Side-chain changes in a nanobody against a Porphyromonas ferritin-like protein

Target, a ferritin-like domain-containing protein from Porphyromonas: MPTEFGSVADVFTKVYEHECLVTSKIEEMVGIASQERDMASQDFFWKYIREQVEEEDTASSIIDRIKLSREQSLIFLDEELAKV

Starting nanobody, numbered sequentially along the chain: QVQLQESGGGLVMTGGSLRLSCAVSGRTDSTKNSAWFRQAPGKEREFVSGMNWDIGSTYSADSVKDRFTISRDKTKNTVYLQMNSLKPEDTAVYYCAASRNSSLGSMLRPRLYNYWGQGTQVTVSS

A model of the two together, with the target as the first chain:
């Protein structure tokens, strides 16, 4: 059974994976546009890749902050138990 | 096992041009993305221009899009950055980078680059 903390991390991990999948599909489109020498389509899809990188970075940053909070919570709990 | 060395930096007047070169040596067949990054004092390193060798597509940051062009001479194993219409805000240390990762998204992420040059200073004066 996932904890509330683990469930939140799992949600953002799935968001991250979804964003990476979207990015890979857009990369396929850039390849097709390059093969067709369609510069306007390349420029269009590259703007989406840039936006996807920002979305991936946001999800990854949230995941990292959740992991850091978990570590800090464990350190705090361990210190409180040592006082008893 | 890839080594990168930049050259061609220097002092140039506003509106001028420079061409940066990045000599690539070692296992050059393993690099899939090449890019130029720059870092001004007190700022984070930022993406300037990049190229994917598998599909031949290039991308440049909006701030330099119509002024800078990345290219490669495969016979000389050299990557270039042609910089035109230079502005004082282009003043920075410019770094050449190369990655074994072939994804286009990874081209934009400095932490995903495997190999880095030492940097070359570009100073644009008024």
């Amino acid at each position: 059974m996932p904890t509330e903390f683990g469930s939140v991390a799992d949600v953002f991990t799935k968001v991250y994976e979804h964003e990476c999948l979207v990015t890979s599909k857009i990369e396929e489109m850039v390849g097709i546009a390059s093969q067709e020498r369609d510069m306007a389509s390349q420029d269009f899809f590259w703007k989406y890749i840039r936006e996807q990188v920002e979305e991936e970075d946001t999800a990854s940053s949230i995941i990292d902050r959740i992991k850091l909070s978990r570590e800090q919570s464990l350190i705090f709990l361990d210190e409180e138990l040592a006082k008893v | 096992q890839v080594q990168l060395q930049e050259s061609g930096g220097g002092l140039v007047m506003t509106g001028g041009s420079l061409r940066l070169s990045c000599a690539v040596s070692g296992r050059t067949d393993s690099t899939k993305n090449s890019a130029w990054f720059r870092q001004a004092p007190g700022k984070e390193r930022e993406f300037v221009s990049g190229m994917n060798w598998d599909i031949g597509s290039t991308y440049s940051a909006d701030s330099v899009k119509d002024r800078f062009t990345i290219s490669r001479d495969k016979t000389k194993n050299t990557v270039y950055l042609q910089m035109n219409s230079l502005k004082p805000e282009d003043t920075a240390v410019y770094y050449c980078a190369a990655s074994r990762n072939s994804s286009l998204g990874s081209m934009l992420r400095p932490r995903l680059y495997n190999y880095w040059g030492q940097g070359t200073q570009v100073t644009v004066s008024s």

All structures and binding outcomes here were computed, not measured.

1. The first design combined G105R and L108Y in the binder's CDR3. Gly105 had made a backbone hydrogen bond to the target's Glu27, and Leu108 had rested on its Arg50. The pair gave a stronger predicted binder and became the incumbent. Arg105 kept the backbone bond, formed salt bridges with the target's Glu27 and Glu56, hydrogen-bonded to Ser24 and the Cys20 backbone, and lay against Thr23. Tyr108 spread over the target's Trp46, Ile49 and Arg50 and bonded to the Trp46 backbone. Both looked well matched, but the credit could not be divided.

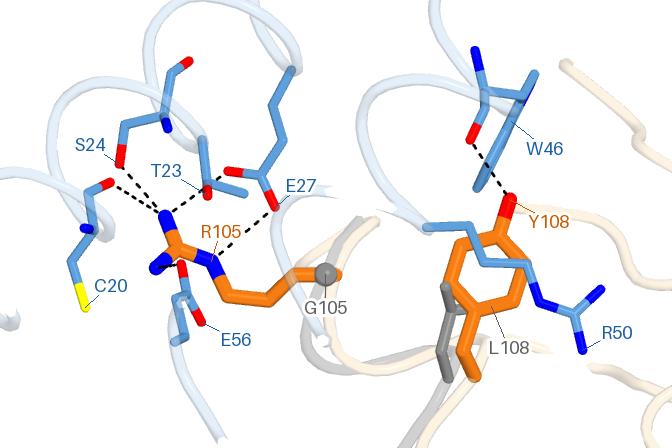
G105R and L108Y near the target's Glu27, Trp46, Arg50 and Glu56, with old side chains gray, new ones orange and target residues blue. Here and below, any dashes link polar atoms that lie close in one sampled model; only those that persist from model to model count as bonds in the text.

2. Next came S57D and Y59F in CDR2. Ser57 had hydrogen-bonded to the target's Gln42 and Trp46, while Tyr59 had leaned on Trp46 and Lys47. The predicted outcome was a steep decline. No reliable pose emerged, so I could not tell whether the added charge or the missing tyrosine hydroxyl mattered more.

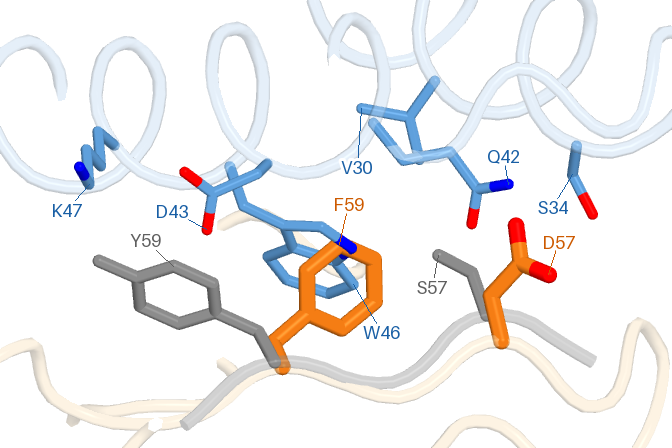
S57D and Y59F laid onto the earlier pose, near the target's Gln42, Trp46 and Lys47.

3. I55Y replaced a CDR2 isoleucine that touched the target's Val30 and bonded through its backbone to Ser34. Modelled binding dropped sharply, leaving no trustworthy complex. A long aromatic ring may have been too much for a spot so close to the target's helix.

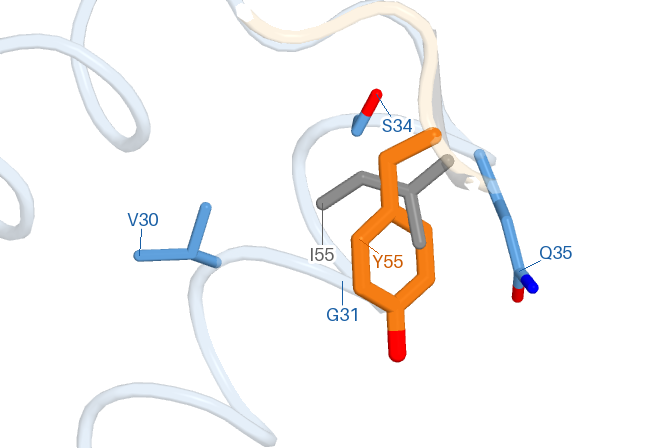
I55Y beside the target's Val30, Gly31 and Ser34.

4. L104I changed a CDR3 leucine nestled among the target's Glu27, Val30, Trp46 and Ile49, with a backbone hydrogen bond to Glu27. It severely compromised predicted affinity, and the binder could not be placed with confidence. Isoleucine is just as large and greasy but branches nearer the backbone, which suggested that exact shape counted here.

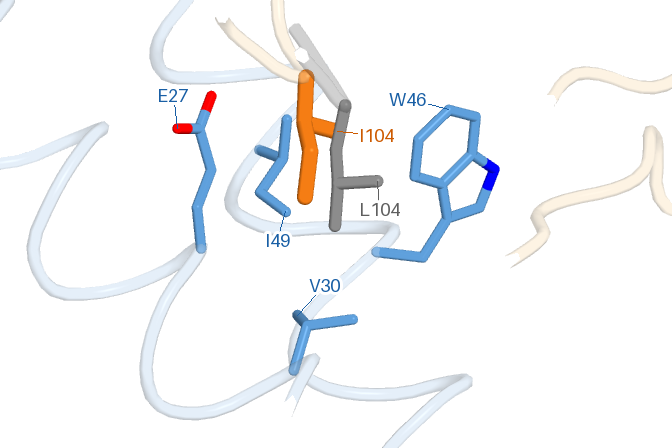
L104I among the target's Glu27, Val30, Trp46 and Ile49.

5. L104F put a ring in place of the same leucine, against the target's Val30, Trp46 and Ile49. The way I saw it, this was a large loss for predicted binding. The pose was again uncertain. Phenylalanine is bigger and flatter, so hydrophobic character alone was apparently not enough.

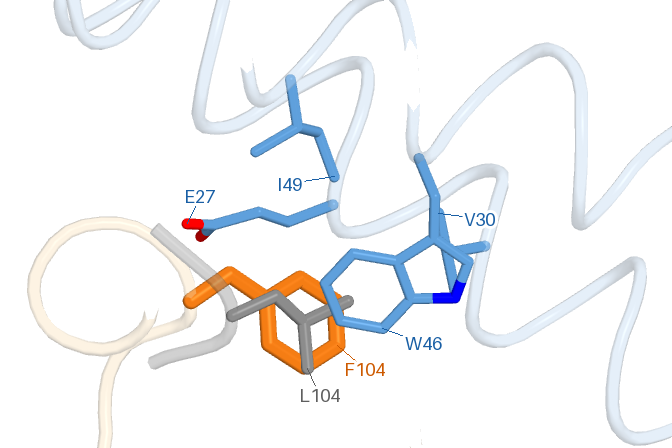
L104F among the target's Glu27, Val30, Trp46 and Ile49.

6. S57T added a methyl group to the serine that bonded to the target's Gln42 and Trp46. This variant of the incumbent was a weaker binder in the prediction. Thr57 kept those bonds and reached the target's Val30, while the binder's Tyr108 picked up Val53. The contacts did not explain the decline, and a longer list of them was evidently no guarantee of improvement.

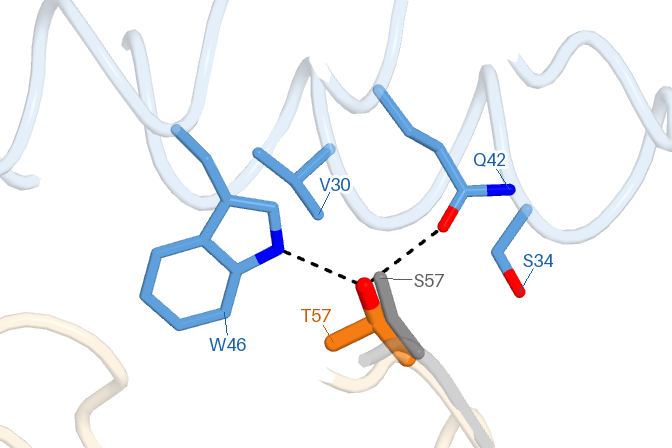
S57T near the target's Val30, Gln42 and Trp46.

7. I55F brought phenylalanine to the isoleucine's place by the target's Val30 and Ser34. The computed result was a major decline, with no dependable pose. Since tyrosine had fared similarly, the ring they share seemed a likelier problem than tyrosine's hydroxyl.

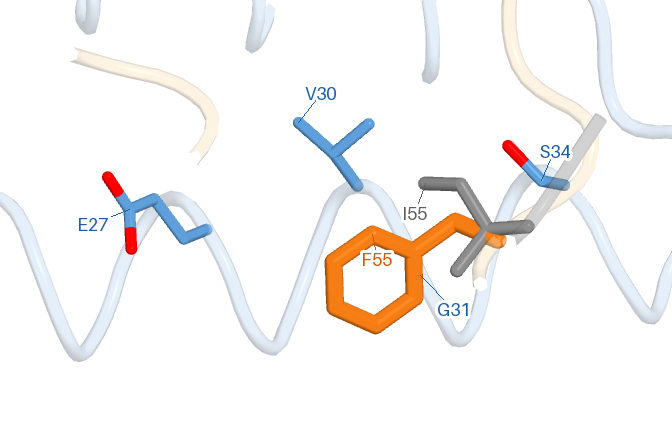
I55F near the target's Val30, Gly31 and Ser34.

8. This design paired T58V in CDR2 with S103N in CDR3. Thr58 had only grazed the target's Trp46, and Ser103 had only brushed its Glu27. Predicted binding fell a long way, and no convincing complex formed. Such faint contacts did not account for that. An effect on loop shape was possible, but neither change could be singled out.

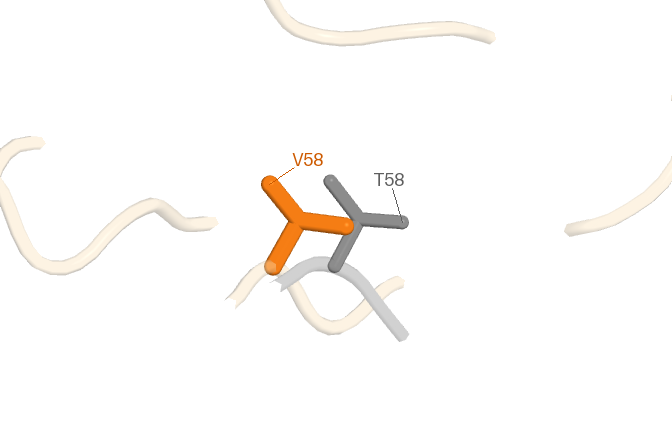
T58V, with no target residue close enough to be drawn.

9. L104E swapped the leucine lying against the target's Glu27, Val30, Trp46 and Ile49 for an acid. Expected affinity was badly compromised, and the placement was unreliable. A carboxylate would probably have been costly to bury there, especially beside Glu27. Together with the isoleucine and phenylalanine results, this pointed to a nonpolar pocket fitted closely to leucine.

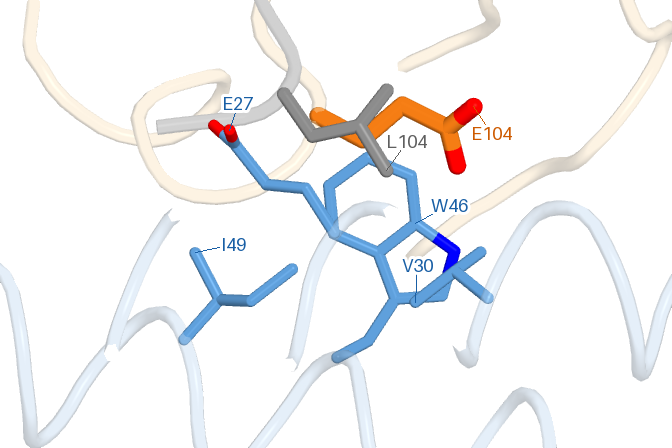
L104E laid onto the earlier pose, among the target's Glu27, Val30, Trp46 and Ile49.

10. S103H enlarged the serine at the edge of the target's Glu27. I read it as a non-event for predicted binding, and the incumbent stayed. His103 made equally little contact, consistent with a position that had room to spare. The binder's Arg109 lost its salt bridge to the target's Glu56 without evident cost.

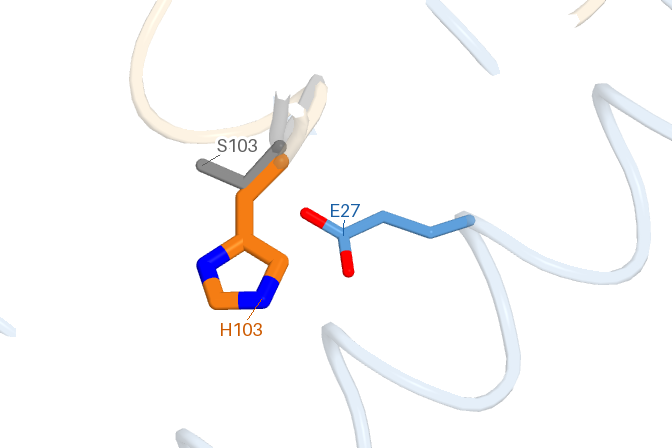
S103H near the target's Glu27.

11. I55F was combined with R109K in CDR3. Ile55 had met the target's Val30 and Ser34, while Arg109 had lain on Val53 and formed salt bridges with Glu56 and Asp57. This was a far weaker predicted binder, with no credible pose. I55F had done as poorly alone, so the design said little about whether lysine could stand in for arginine.

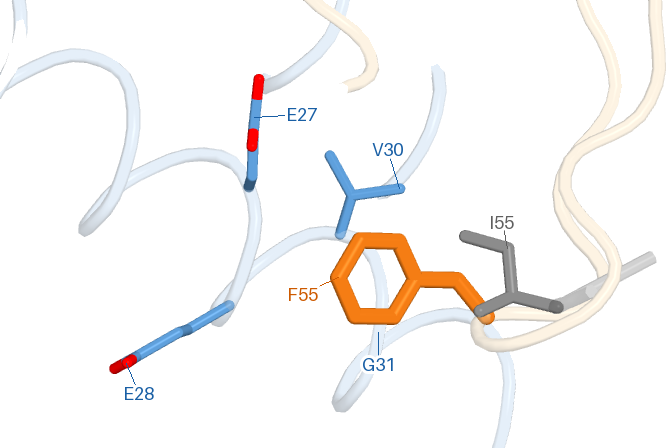
I55F near the target's Glu27, Val30 and Gly31.

12. T58Y replaced the CDR2 threonine that scarcely reached the target's Trp46. The modelled outcome was an improvement, and this design became the incumbent. Tyr58 settled against the target's Met39. Aromatic rings pair well with methionine, and the longer side chain probably claimed a nonpolar surface beyond threonine's reach.

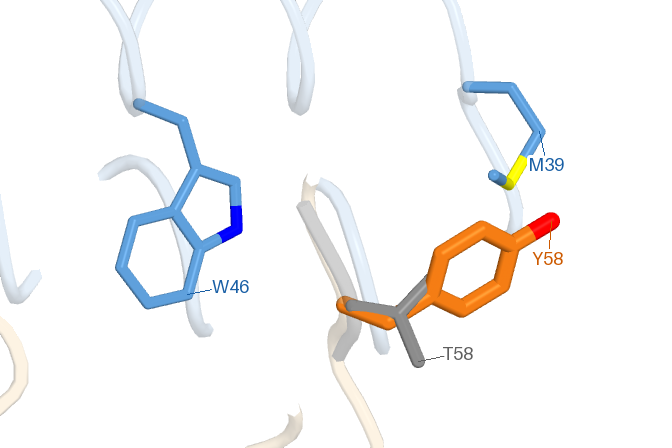
T58Y near the target's Met39 and Trp46.

13. S103P put proline in place of the serine skimming the target's Glu27. Computed binding dropped steeply. Pro103 remained marginal to the interface, the binder's Ser57 gained contact with the target's Trp46, and framework residue Asp62 lost its salt bridge to the target's Lys47. Since histidine had been tolerated, I suspected that proline's rigid backbone disturbed the loop carrying Leu104 and Arg105.

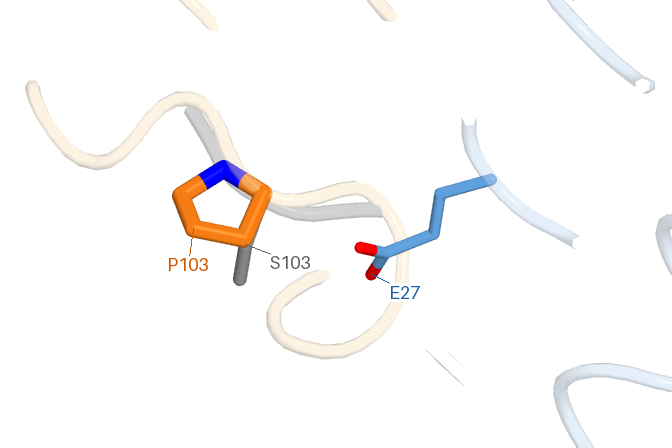
S103P near the target's Glu27.

14. G56P changed a CDR2 glycine that made only glancing contact with the target's Ser34. It compromised predicted affinity. Pro56 gained a backbone hydrogen bond to Ser34, but neighbouring Ile55 lost its own, along with its hold on the target's Val30. The binder's Arg109 also left the target's Val53. New contacts from Ser57 and Tyr58 to the target's Trp46 apparently could not make up for what looked like a shifted loop.

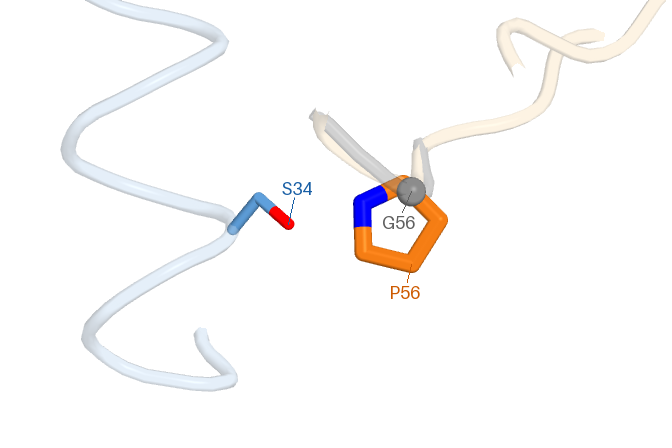
G56P beside the target's Ser34.

15. S57D was tried alone, replacing the hydroxyl that bonded to the target's Gln42 and Trp46. To my eye it was a heavy loss for predicted binding, with no settled pose. Aspartate could therefore have accounted for the earlier result with Y59F, leaving that change unresolved. Given threonine's decline too, the site seemed to prefer a very small, neutral hydrogen-bonding group.

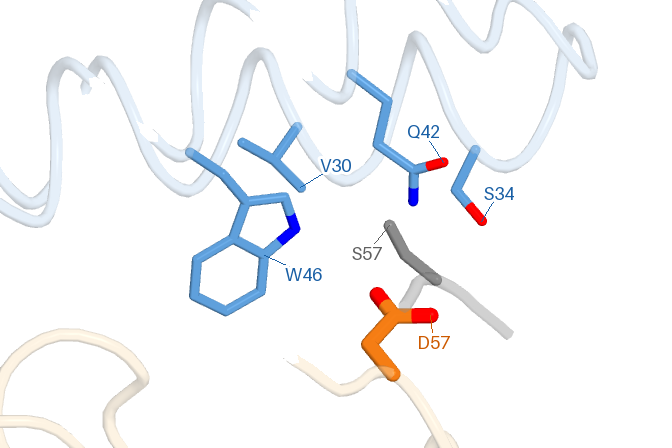
S57D near the target's Val30, Gln42 and Trp46.

16. Y108Q removed the ring that covered the target's Trp46, Ile49 and Arg50 and bonded to the Trp46 backbone. The variant was predicted to bind far more weakly than the incumbent, and its pose was doubtful. Glutamine can form hydrogen bonds, but it presumably lacked the broad face this patch called for.

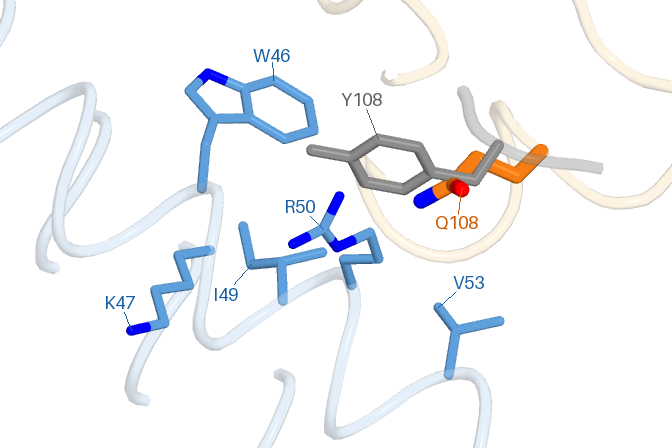
Y108Q near the target's Trp46, Ile49, Arg50 and Val53.

17. S103K placed a positive charge where serine had barely met the target's Glu27. The predicted result was an improvement, making this the incumbent. Lys103 still hardly touched Glu27, and the only added contact, between the binder's Ser57 and the target's Trp46, had also appeared with proline. The contacts thus left the gain unexplained, although longer-range attraction to the acidic surface was plausible.

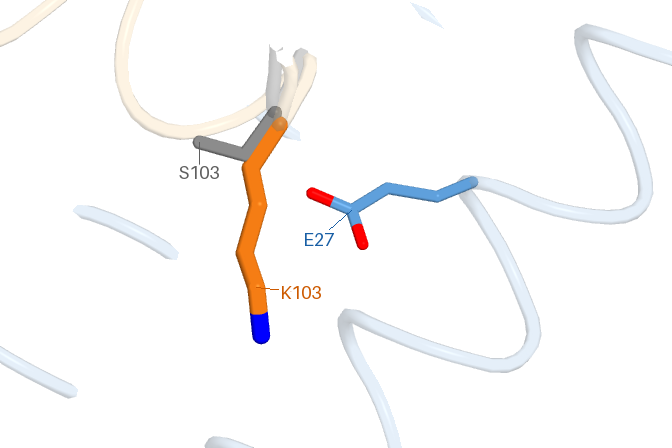
S103K near the target's Glu27.

18. Y108R replaced the tyrosine that by then spanned the target's Trp46, Ile49, Arg50 and Val53. Modelled binding fell sharply. Arg108 retained only its contact with Arg50, bringing like charges together. The binder's Ile55, Ser57 and Tyr59 also lost packing contacts, though its Asp62 gained a salt bridge to the target's Arg50. As with glutamine, losing the ring probably hurt, and repulsion may have added to it.

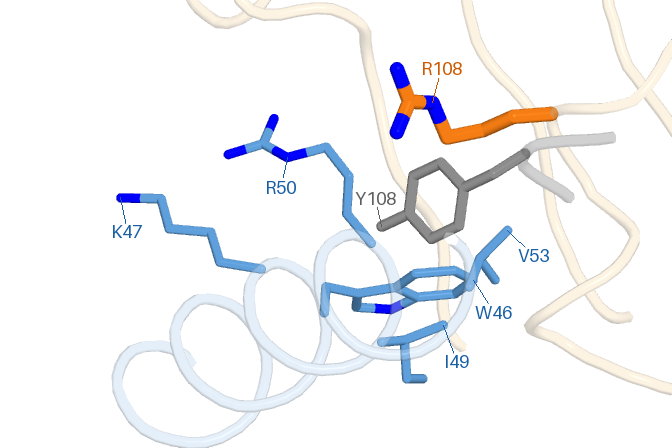
Y108R near the target's Trp46, Ile49, Arg50 and Val53.

19. Y58T and R105G restored two starting residues. Tyr58 had rested on the target's Met39, while Arg105 had engaged its Thr23, Ser24, Glu27 and Glu56. Together the changes greatly compromised predicted affinity, and no reliable pose remained. That fitted the loss of contacts at opposite edges of the site, though it did not isolate the arginine's share.

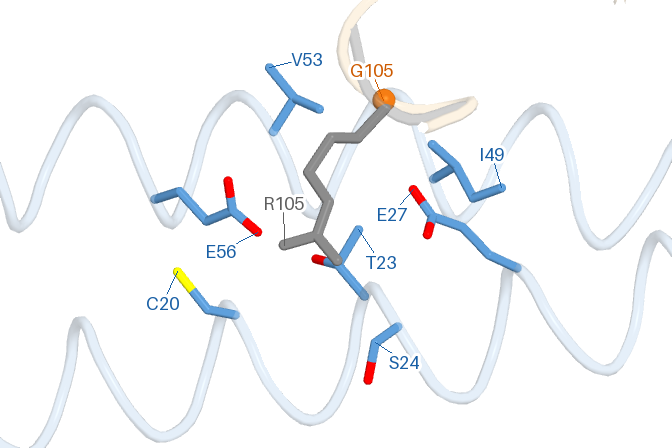
R105G near the target's Thr23, Ser24, Glu27 and Glu56.

The best overall was design 17, carrying T58Y, S103K, G105R and L108Y. It was predicted to bind far better than the starting nanobody, although its modelled interface was only moderately confident.

Final sequence: QVQLQESGGGLVMTGGSLRLSCAVSGRTDSTKNSAWFRQAPGKEREFVSGMNWDIGSYYSADSVKDRFTISRDKTKNTVYLQMNSLKPEDTAVYYCAASRNSKLRSMYRPRLYNYWGQGTQVTVSS

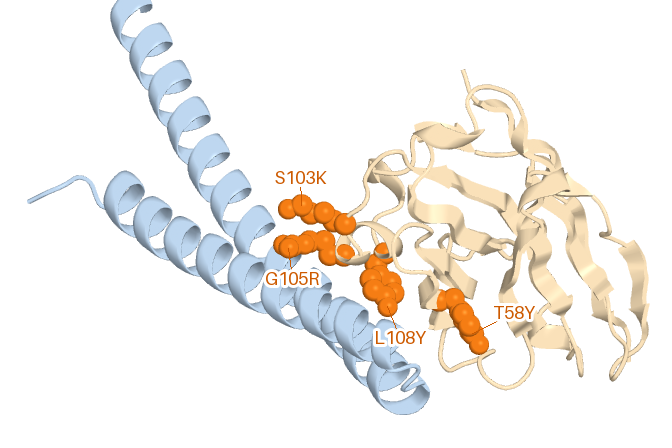
The whole final complex, with the target pale blue, the binder pale orange and side chains that differ from the start as orange spheres.

The predictions favored a binder that covered the target's helical patch around Val30, Trp46 and Ile49 with well-fitted side chains. That meant leucine at binder position 104, tyrosine at 108, isoleucine at 55 and a small serine at 57. Tyr59 and Met107 also lay on the target's Trp46, though neither was tested alone, and tyrosine at 58 extended the coverage to its Met39.

Around that core, the favored design matched the target's charges. Arg105 and Arg109 faced the target's Glu27, Glu56 and Asp57, with Lys103 nearby, while framework residues Asp62 and Lys65 paired with the target's Lys47 and Asp43. The predictions argued against aromatic rings at binder position 55, threonine or aspartate at 57, proline at 56 or 103, and any of the tested replacements for Leu104 or Tyr108. Positive charge appeared useful toward the target's acidic edge, but not beside its Arg50.